The target is an acyltransferase from Bacteroidota.

Target sequence: MSNPRDKFYKYKKVIIFFVKMNSFLPKSINNKLLIWFRGQSGLIGVAIRYVLIKNLARKCGDNVAILEHVFFDAIHLMEFGNNVSINPYCYIAGEIKFGNDIAVANHTSFHSFNHTYSDKNMPIKNQPTVNDPIVVDDDVWFGSGCRILSGVKIGSRVVVAAGAVVSKSIPTKTIVGGVPAKVIKNI

Starting minibinder sequence: ERTASEKDVDYVMKFFDTNGDNKVSREEVRDDFDLFFAMIEEDEEYQASKDSSSNGFSFFFSS

Backbone model:
């Protein structure tokens, strides 16, 4: 069975043709379409979402494969390098920059916004949010069910083990895991 | 088996002309249609394979 995320270069010419056609639509319409096609499986779903994200994201390279049931909040703040795959049920919220050669397994989340909690006289839910961008360098693999918190910088050639909660920046050439995530091994 | 008609190509050519991009050739449009239909056929094969798996799953939950 063919894998939908592996078909970009085979169909690149027609995908880019549709990116060009799609560029004439308003971003508000393209945002609605992205929501509408969130659940479309298969190669067509990956192709449609690539076309939309190419015109909606701050930057989008080649072979960015977004599988079904991935949720985006503030896509206009996001950057995608080349050869990025994001598997089903991931939740990506805020300002995130993905480098090249990234794989994100299912059910992983990225949140660059947090509520502040310094005002003792206000419920936390009512206090302002602060954006602290997340940056992921090249050659990074996220296991399933990871939680990547605001302000985290992840170095190149990193494996984030399934279920990890990443609250601190991760050095290059490591495997990390756990809650909170810690370096397990240098690679 | 699927191919674009000359009317389909005309429509796409008019779209680009109307939106100010006249650098797209008719041959490029035909090639893109052919590739589009190949992509749809590959997707149909993927969906058919997934439906076979779903049929097996459905038998466990049918009354």
């Amino acid at each position: 069975m063919s894998n939908p995320r592996d078909k970009f270069y085979k169909y690149k010419k027609v995908i880019i043709f549709f990116v060009k056609m799609n560029s004439f639509l308003p971003k508000s319409i393209n945002n609605k379409l992205l929501i509408w096609f969130r659940g479309q499986s298969g190669l067509i779903g990956v192709a449609i979402r690539y076309v939309l994200i190419k015109n909606l994201a701050r930057k989008c390279g080649d072979n960015v494969a977004i599988l079904e049931h991935v949720f985006f909040d503030a896509i206009h703040l996001m950057e995608f390098g080349n050869n990025v795959s994001i598997n089903p049920y991931c939740y990506i919220a805020g300002e995130i920059k993905f480098g090249n050669d990234i794989a994100v397994a299912n059910h992983t989340s990225f949140h660059s916004f947090n509520h502040t909690y310094s005002d003792k006289n206000m419920p936390i839910k009512n206090q302002p949010t602060v954006n602290d961008p997340i940056v992921v360098d090249d050659d990074v693999w996220f296991g399933s069910g990871c939680r990547i918190l605001s302000g985290v910088k992840i170095g190149s050639r990193v494996v984030v083990a399934a279920g990890a909660v990443v609250s601190k920046s991760i050095p290059t050439k490591t495997i990390v895991g756990g809650v909170p995530a810690k370096v397990i091994k240098n690679i | 088996e699927r191919t674009a008609s000359e009317k389909d190509v005309d429509y796409v050519m008019k779209f680009f002309d109307t939106n100010g991009d006249n650098k797209v050739s008719r041959e490029e449009v035909r090639d893109d249609f052919d590739l589009f239909f190949a992509m749809i056929e590959e997707d149909e094969e993927y969906q058919a394979s997934k439906d076979s798996s779903s049929n097996g799953f459905s038998f466990f939950f049918s009354s």

All structures and binding outcomes described here are computer predictions, not measurements.

Problem: What does E42H, in the binder's second helix, do to the starting design, which serves as the first reference?

Solution: The predicted effect is strongly negative. Glu42 forms salt bridges with the target's Lys7 and Lys10, hydrogen-bonds to Tyr11 and touches Leu43. The histidine mutant cannot be placed reliably, probably because it lacks the negative charge that pairs with the lysines.

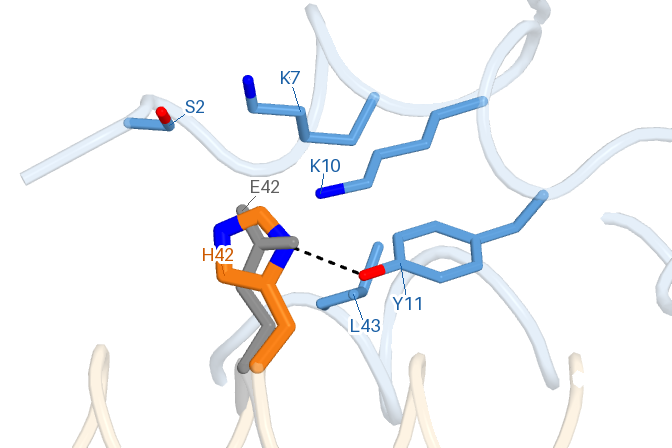
E42H, with the old side chain in gray, the new in orange, and target residues including Lys7, Lys10 and Tyr11 in blue. Each close-up shows one of several predicted models, with close polar atoms joined by dashes; some don't hold up in repeat predictions, and the text doesn't count them.

Problem: How does D32N, earlier in that helix, compare?

Solution: It is predicted to improve binding and becomes the reference. Asp32 lies against the target's Lys13 and Phe17, whereas Asn32 meets Val14 and Phe17, and the binder's Val24 and Glu28 now reach Phe17 too. A neutral amide may suit this nonpolar patch better than a charge.

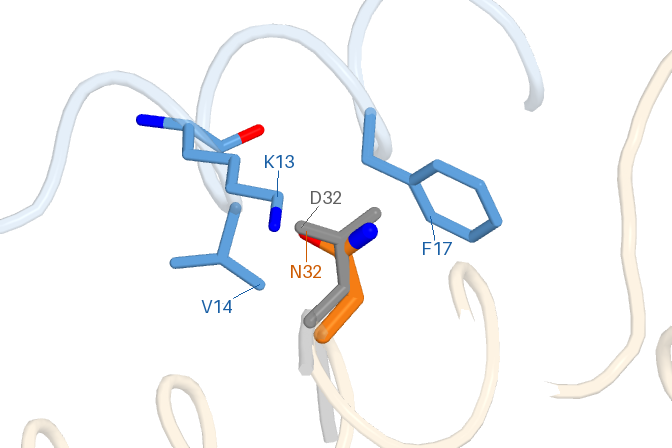
D32N with target Lys13, Val14 and Phe17.

Problem: What follows from M39F in the second helix?

Solution: This mutant is inferior by the score. Phenylalanine keeps methionine's target partners, Tyr11, Leu43, Ile44 and Ala47, but the binder moves, and its Tyr46 replaces Glu42 against Leu43. A rigid ring seems to fit less easily than a flexible chain.

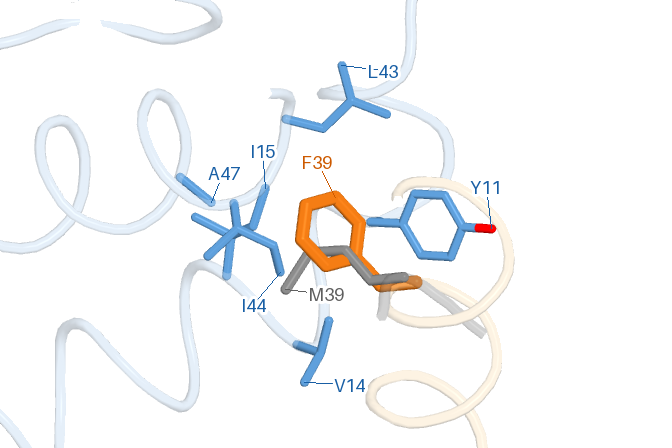
M39F with target Tyr11, Leu43, Ile44 and Ala47.

Problem: How does the second helix respond to D31P?

Solution: The substitution is expected to reduce affinity sharply. Asp31 only grazes the target's Lys13, and proline makes no lasting contact. In the first helix, Phe15, Phe16 and Asn19 lose touch with the target's Met21, Lys20 and Phe24, respectively. Proline lacks a backbone NH and may distort the fold.

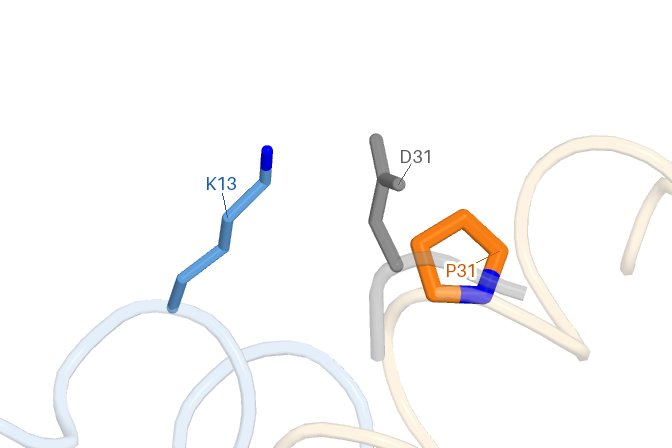
D31P with target Lys13.

Problem: What about S62A, in the binder's C-terminal tail?

Solution: The predicted effect is neutral, so the reference stays. Neither serine nor alanine engages the target consistently.

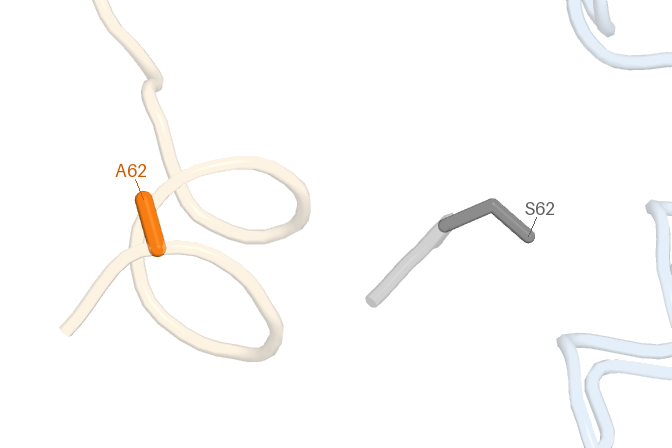
S62A, with the old binder overlaid on the new pose and no target residue near enough to draw.

Problem: What happens with V29F in the second helix?

Solution: It is predicted to impair binding severely. Val29 just brushes the target's Phe17, and the mutant has no dependable binding arrangement. The larger ring may crowd the interface or the binder's own core.

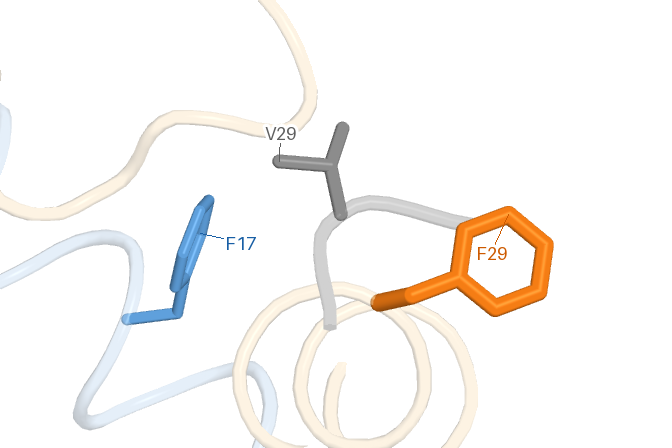
V29F overlaid on the earlier design's pose, with target Phe17.

Problem: How does D43W, further along that helix, fare?

Solution: It is far inferior by the score. Asp43 hydrogen-bonds to the backbone of the target's Leu43 and Ile44. Tryptophan touches both, plus Lys7, Tyr11 and Ala47, but forfeits those bonds. The binder is displaced, its Met39 leaving Leu43 and Ile44 and its Asn32 leaving Val14. Broader contact apparently cannot replace a small hydrogen-bond acceptor.

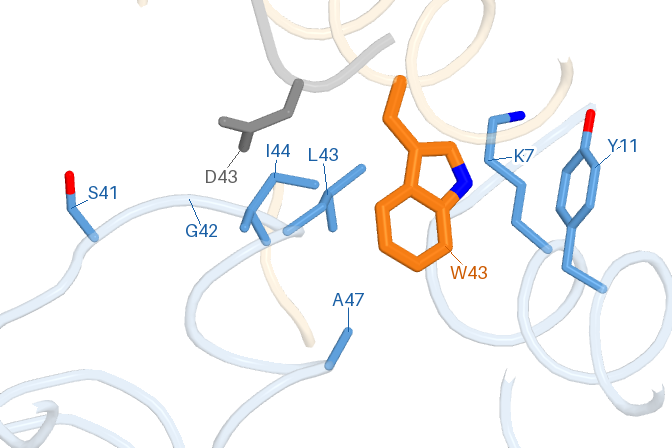
D43W with target Lys7, Tyr11, Leu43, Ile44 and Ala47.

Problem: What is the effect of F36W, midway along the second helix?

Solution: The predicted effect is negative. Phe36 rests against the target's Phe18, and tryptophan adds Val14, Ile44, Ala47 and Ile48. The binder repositions: its Val12 gains Met21 and Phe33 gains Phe18, but Val24 and Glu28 lose Phe17 and Leu35 loses Lys13. The extra bulk may lever the binder out of its fit.

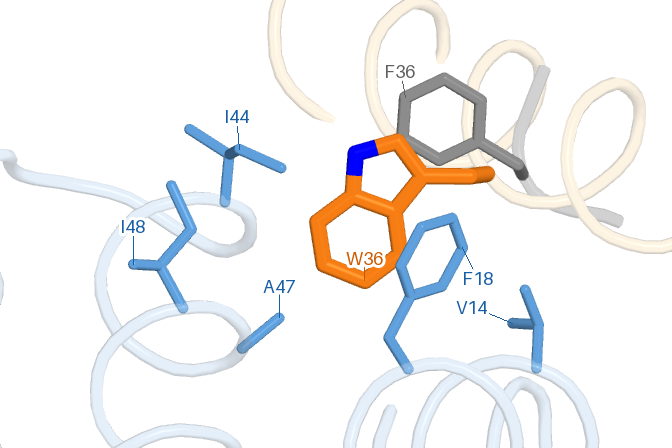
F36W with target Val14, Phe18, Ile44, Ala47 and Ile48.

Problem: Back at binder position 42, what does E42L do?

Solution: It is expected to reduce affinity greatly. In this reference, Glu42 hydrogen-bonds to the target's Ser2 and Tyr11 and pairs with Lys7 and Lys10. Leucine can do neither and, like histidine, leaves the binder's placement uncertain, suggesting that the carboxylate is what matters.

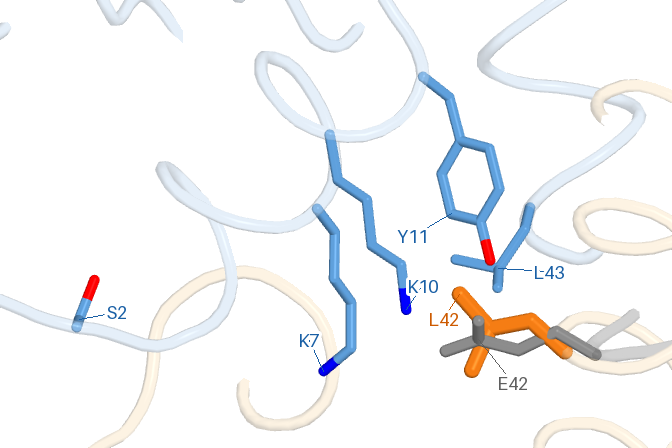
E42L with target Ser2, Lys7, Lys10, Tyr11 and Leu43.

Problem: How does M39I compare with the reference?

Solution: It is predicted to impair binding markedly. Of methionine's target partners, isoleucine retains only Tyr11. The binder's Val12, Phe33 and Phe36 gain contacts, but Val24 loses Phe17 and Leu35 loses Tyr11 and Lys13. The shorter, branched side chain probably cannot span the pocket.

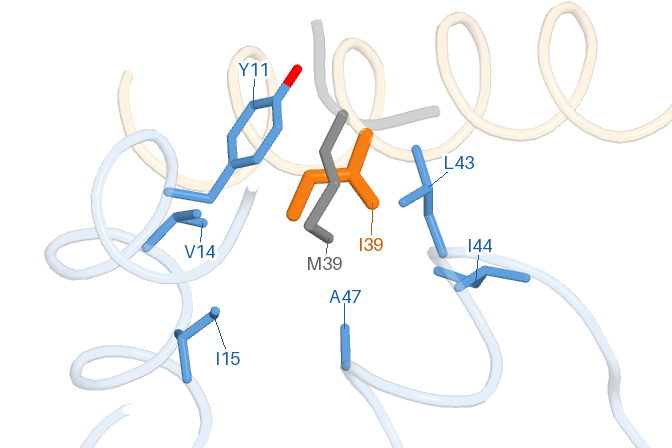
M39I with target Tyr11, Leu43, Ile44 and Ala47.

Problem: What comes of N19Q+F36L, one substitution in each helix?

Solution: The pair is expected to enhance affinity and joins D32N in the reference. Gln19 keeps asparagine's contact with the target's Phe24, and Leu36 keeps phenylalanine's with Phe18. The binder's Val12 gains Met21, while Leu35 loses Tyr11. A longer amide or a smaller hydrophobic group might ease the fit, but neither is tested alone, so the credit cannot be assigned.

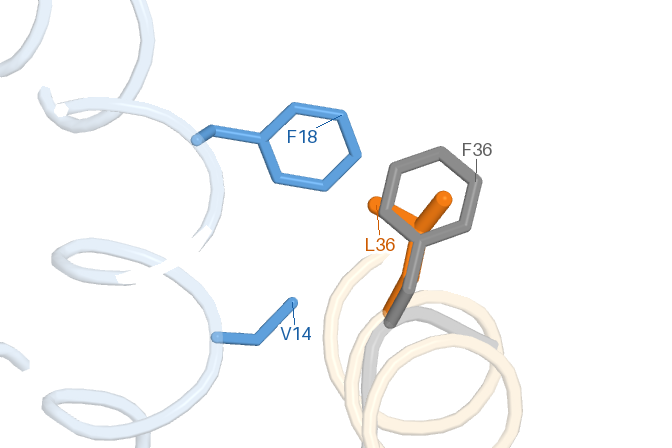
F36L with target Val14 and Phe18.

Problem: How does A38D, in the second helix, affect the design?

Solution: Predicted binding is essentially unchanged, and the reference stands. Binder residue 38 hydrogen-bonds to the target's Tyr11 through its backbone, which aspartate supplies just as alanine does.

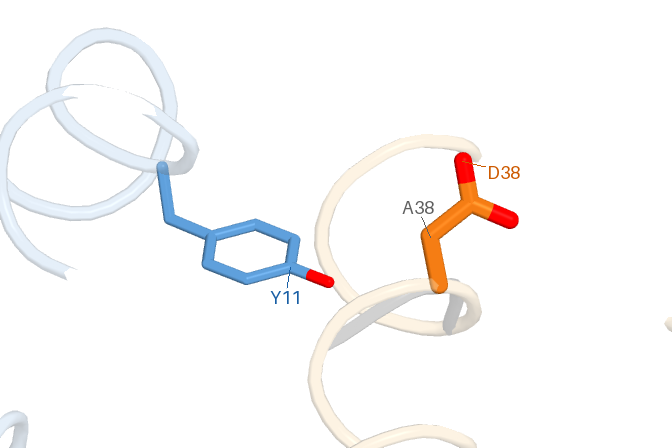
A38D with target Tyr11.

Problem: What does F15Y do in the first helix?

Solution: The mutant is comparable by the score and is not retained. Both rings lie against the target's Met21 and Phe24. Tyrosine adds a hydrogen bond to the Met21 backbone, which perhaps only repays the cost of taking its hydroxyl out of water.

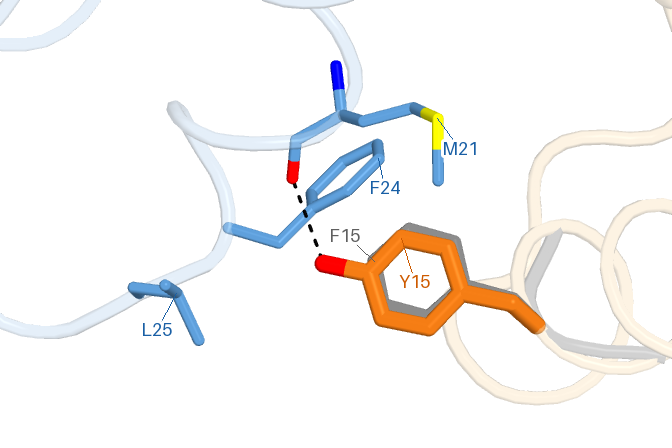
F15Y with target Met21, Phe24 and Leu25.

Problem: And S63Q, at the binder's C-terminus?

Solution: Affinity is expected to stay about the same, so serine remains. Neither side chain settles against the target.

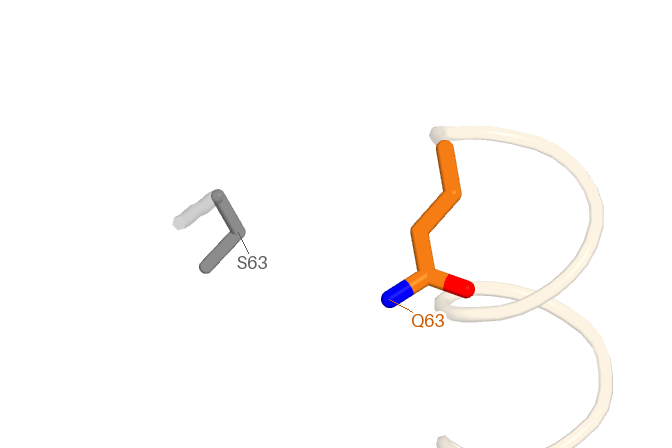
S63Q, with the old binder overlaid on the new pose and no target residue within drawing range.

Problem: What happens when binder position 32 changes again, with N32Y?

Solution: The predicted effect is strongly negative. Asn32 nestles against the target's Val14 and Phe17, while the tyrosine mutant finds no convincing position. Since both aspartate and asparagine are accommodated, size is the likely obstacle.

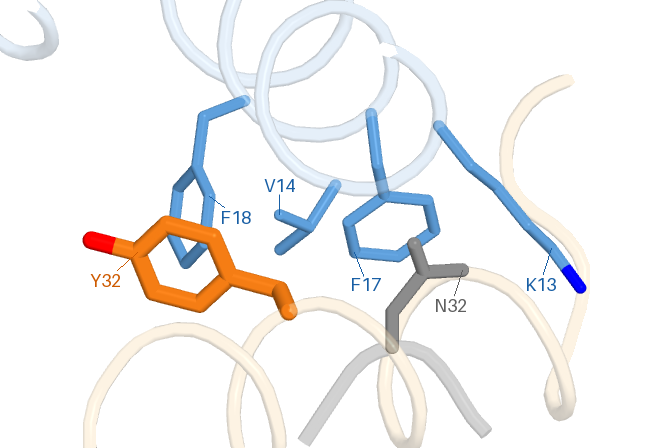
N32Y overlaid on the earlier design's pose, with target Lys13, Val14, Phe17 and Phe18.

Problem: How does M39I behave now that the reference carries N19Q+F36L?

Solution: It is again far inferior by the score. Isoleucine touches the target's Tyr11, Val14 and Ile44 but misses Leu43 and Ala47. The binder moves, and its Ala38 loses the backbone hydrogen bond to Tyr11. Together with the phenylalanine result, this suggests that the pocket favors a long, flexible chain.

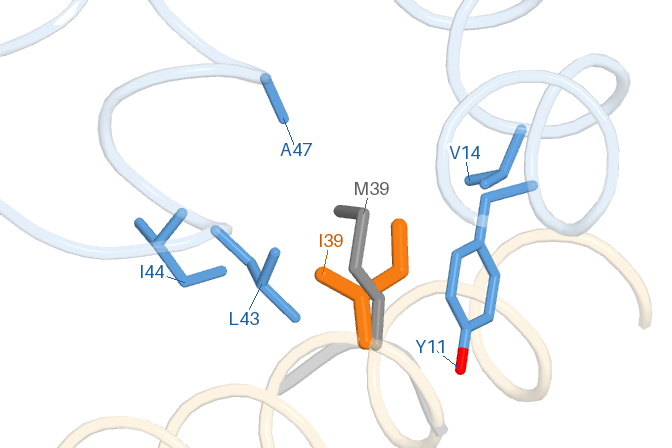
M39I with target Tyr11, Val14, Leu43, Ile44 and Ala47.

Problem: What results from E28Y, early in the second helix?

Solution: It is predicted to impair binding. Tyrosine touches the target's Phe17 as glutamate does, but the binder's Val24 loses that contact. The ring may crowd out Val24, though this is thin evidence for a cause.

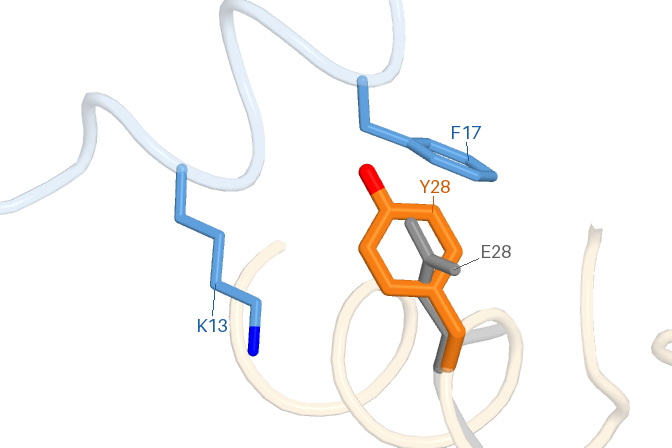
E28Y with target Lys13 and Phe17.

Problem: How does F33L, also in the second helix, compare?

Solution: It is superior by the score and becomes the reference. Neither side chain holds a contact with the target, and the binder's Val24 loses Phe17, so the contacts do not explain the gain. Packing within the binder may be responsible.

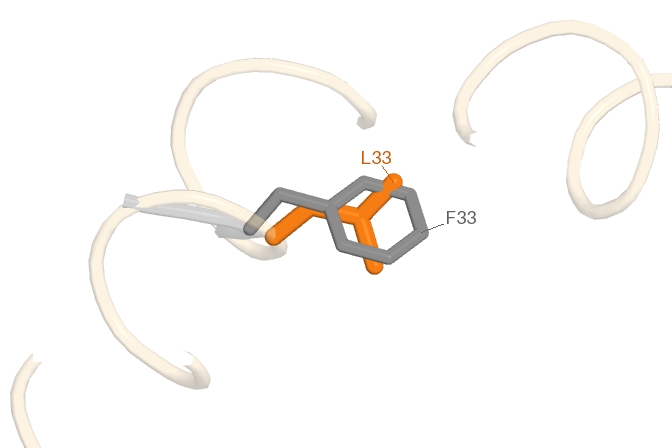
F33L, with no target residue close enough to draw.

The best design carries N19Q+D32N+F33L+F36L. It is far superior to the start by the score, and its interface is predicted with confidence.

Final sequence: ERTASEKDVDYVMKFFDTQGDNKVSREEVRDNLDLLFAMIEEDEEYQASKDSSSNGFSFFFSS

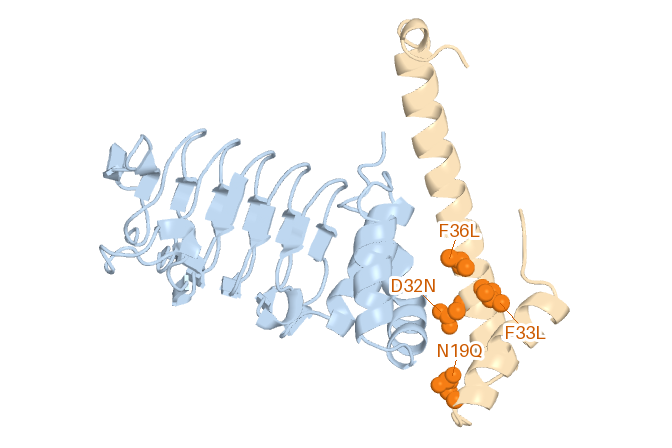
The final complex, with the target in pale blue, the binder in pale orange and the side chains that differ from the start as orange spheres.

For this target, the predictions favor a closely fitted hydrophobic face with well-placed acidic groups. On the binder's second helix, they favor glutamate at 42 for the target's Lys7, Lys10 and Tyr11, aspartate at 43 for the backbone of Leu43 and Ile44, and flexible methionine at 39 for the pocket of Tyr11, Leu43, Ile44 and Ala47. They prefer a small, neutral amide at binder position 32, beside the target's Val14 and Phe17, a hydrophobic residue smaller than tryptophan at 36, against Phe18, and leucine over phenylalanine at 33.

On the binder's first helix, Val12, Phe16, Gln19 and either phenylalanine or tyrosine at 15 cover the target's Phe17, Met21 and Phe24. The binder's Asp21 pairs with Lys20, its Leu35 meets Lys13 and Val14, its Ile40 meets Ile44, and its Tyr46 and Gln47 reach Pro4, Ser41 and Gly42, though none of these is tested by substitution. Binder positions 38, 62 and 63 tolerate the changes tried.

The predictions disfavor removing the acid at binder position 42, proline at 31, isoleucine at 39, and new or larger aromatic rings at 28, 29, 32, 36, 39 and 43, even where such a ring touches more of the target.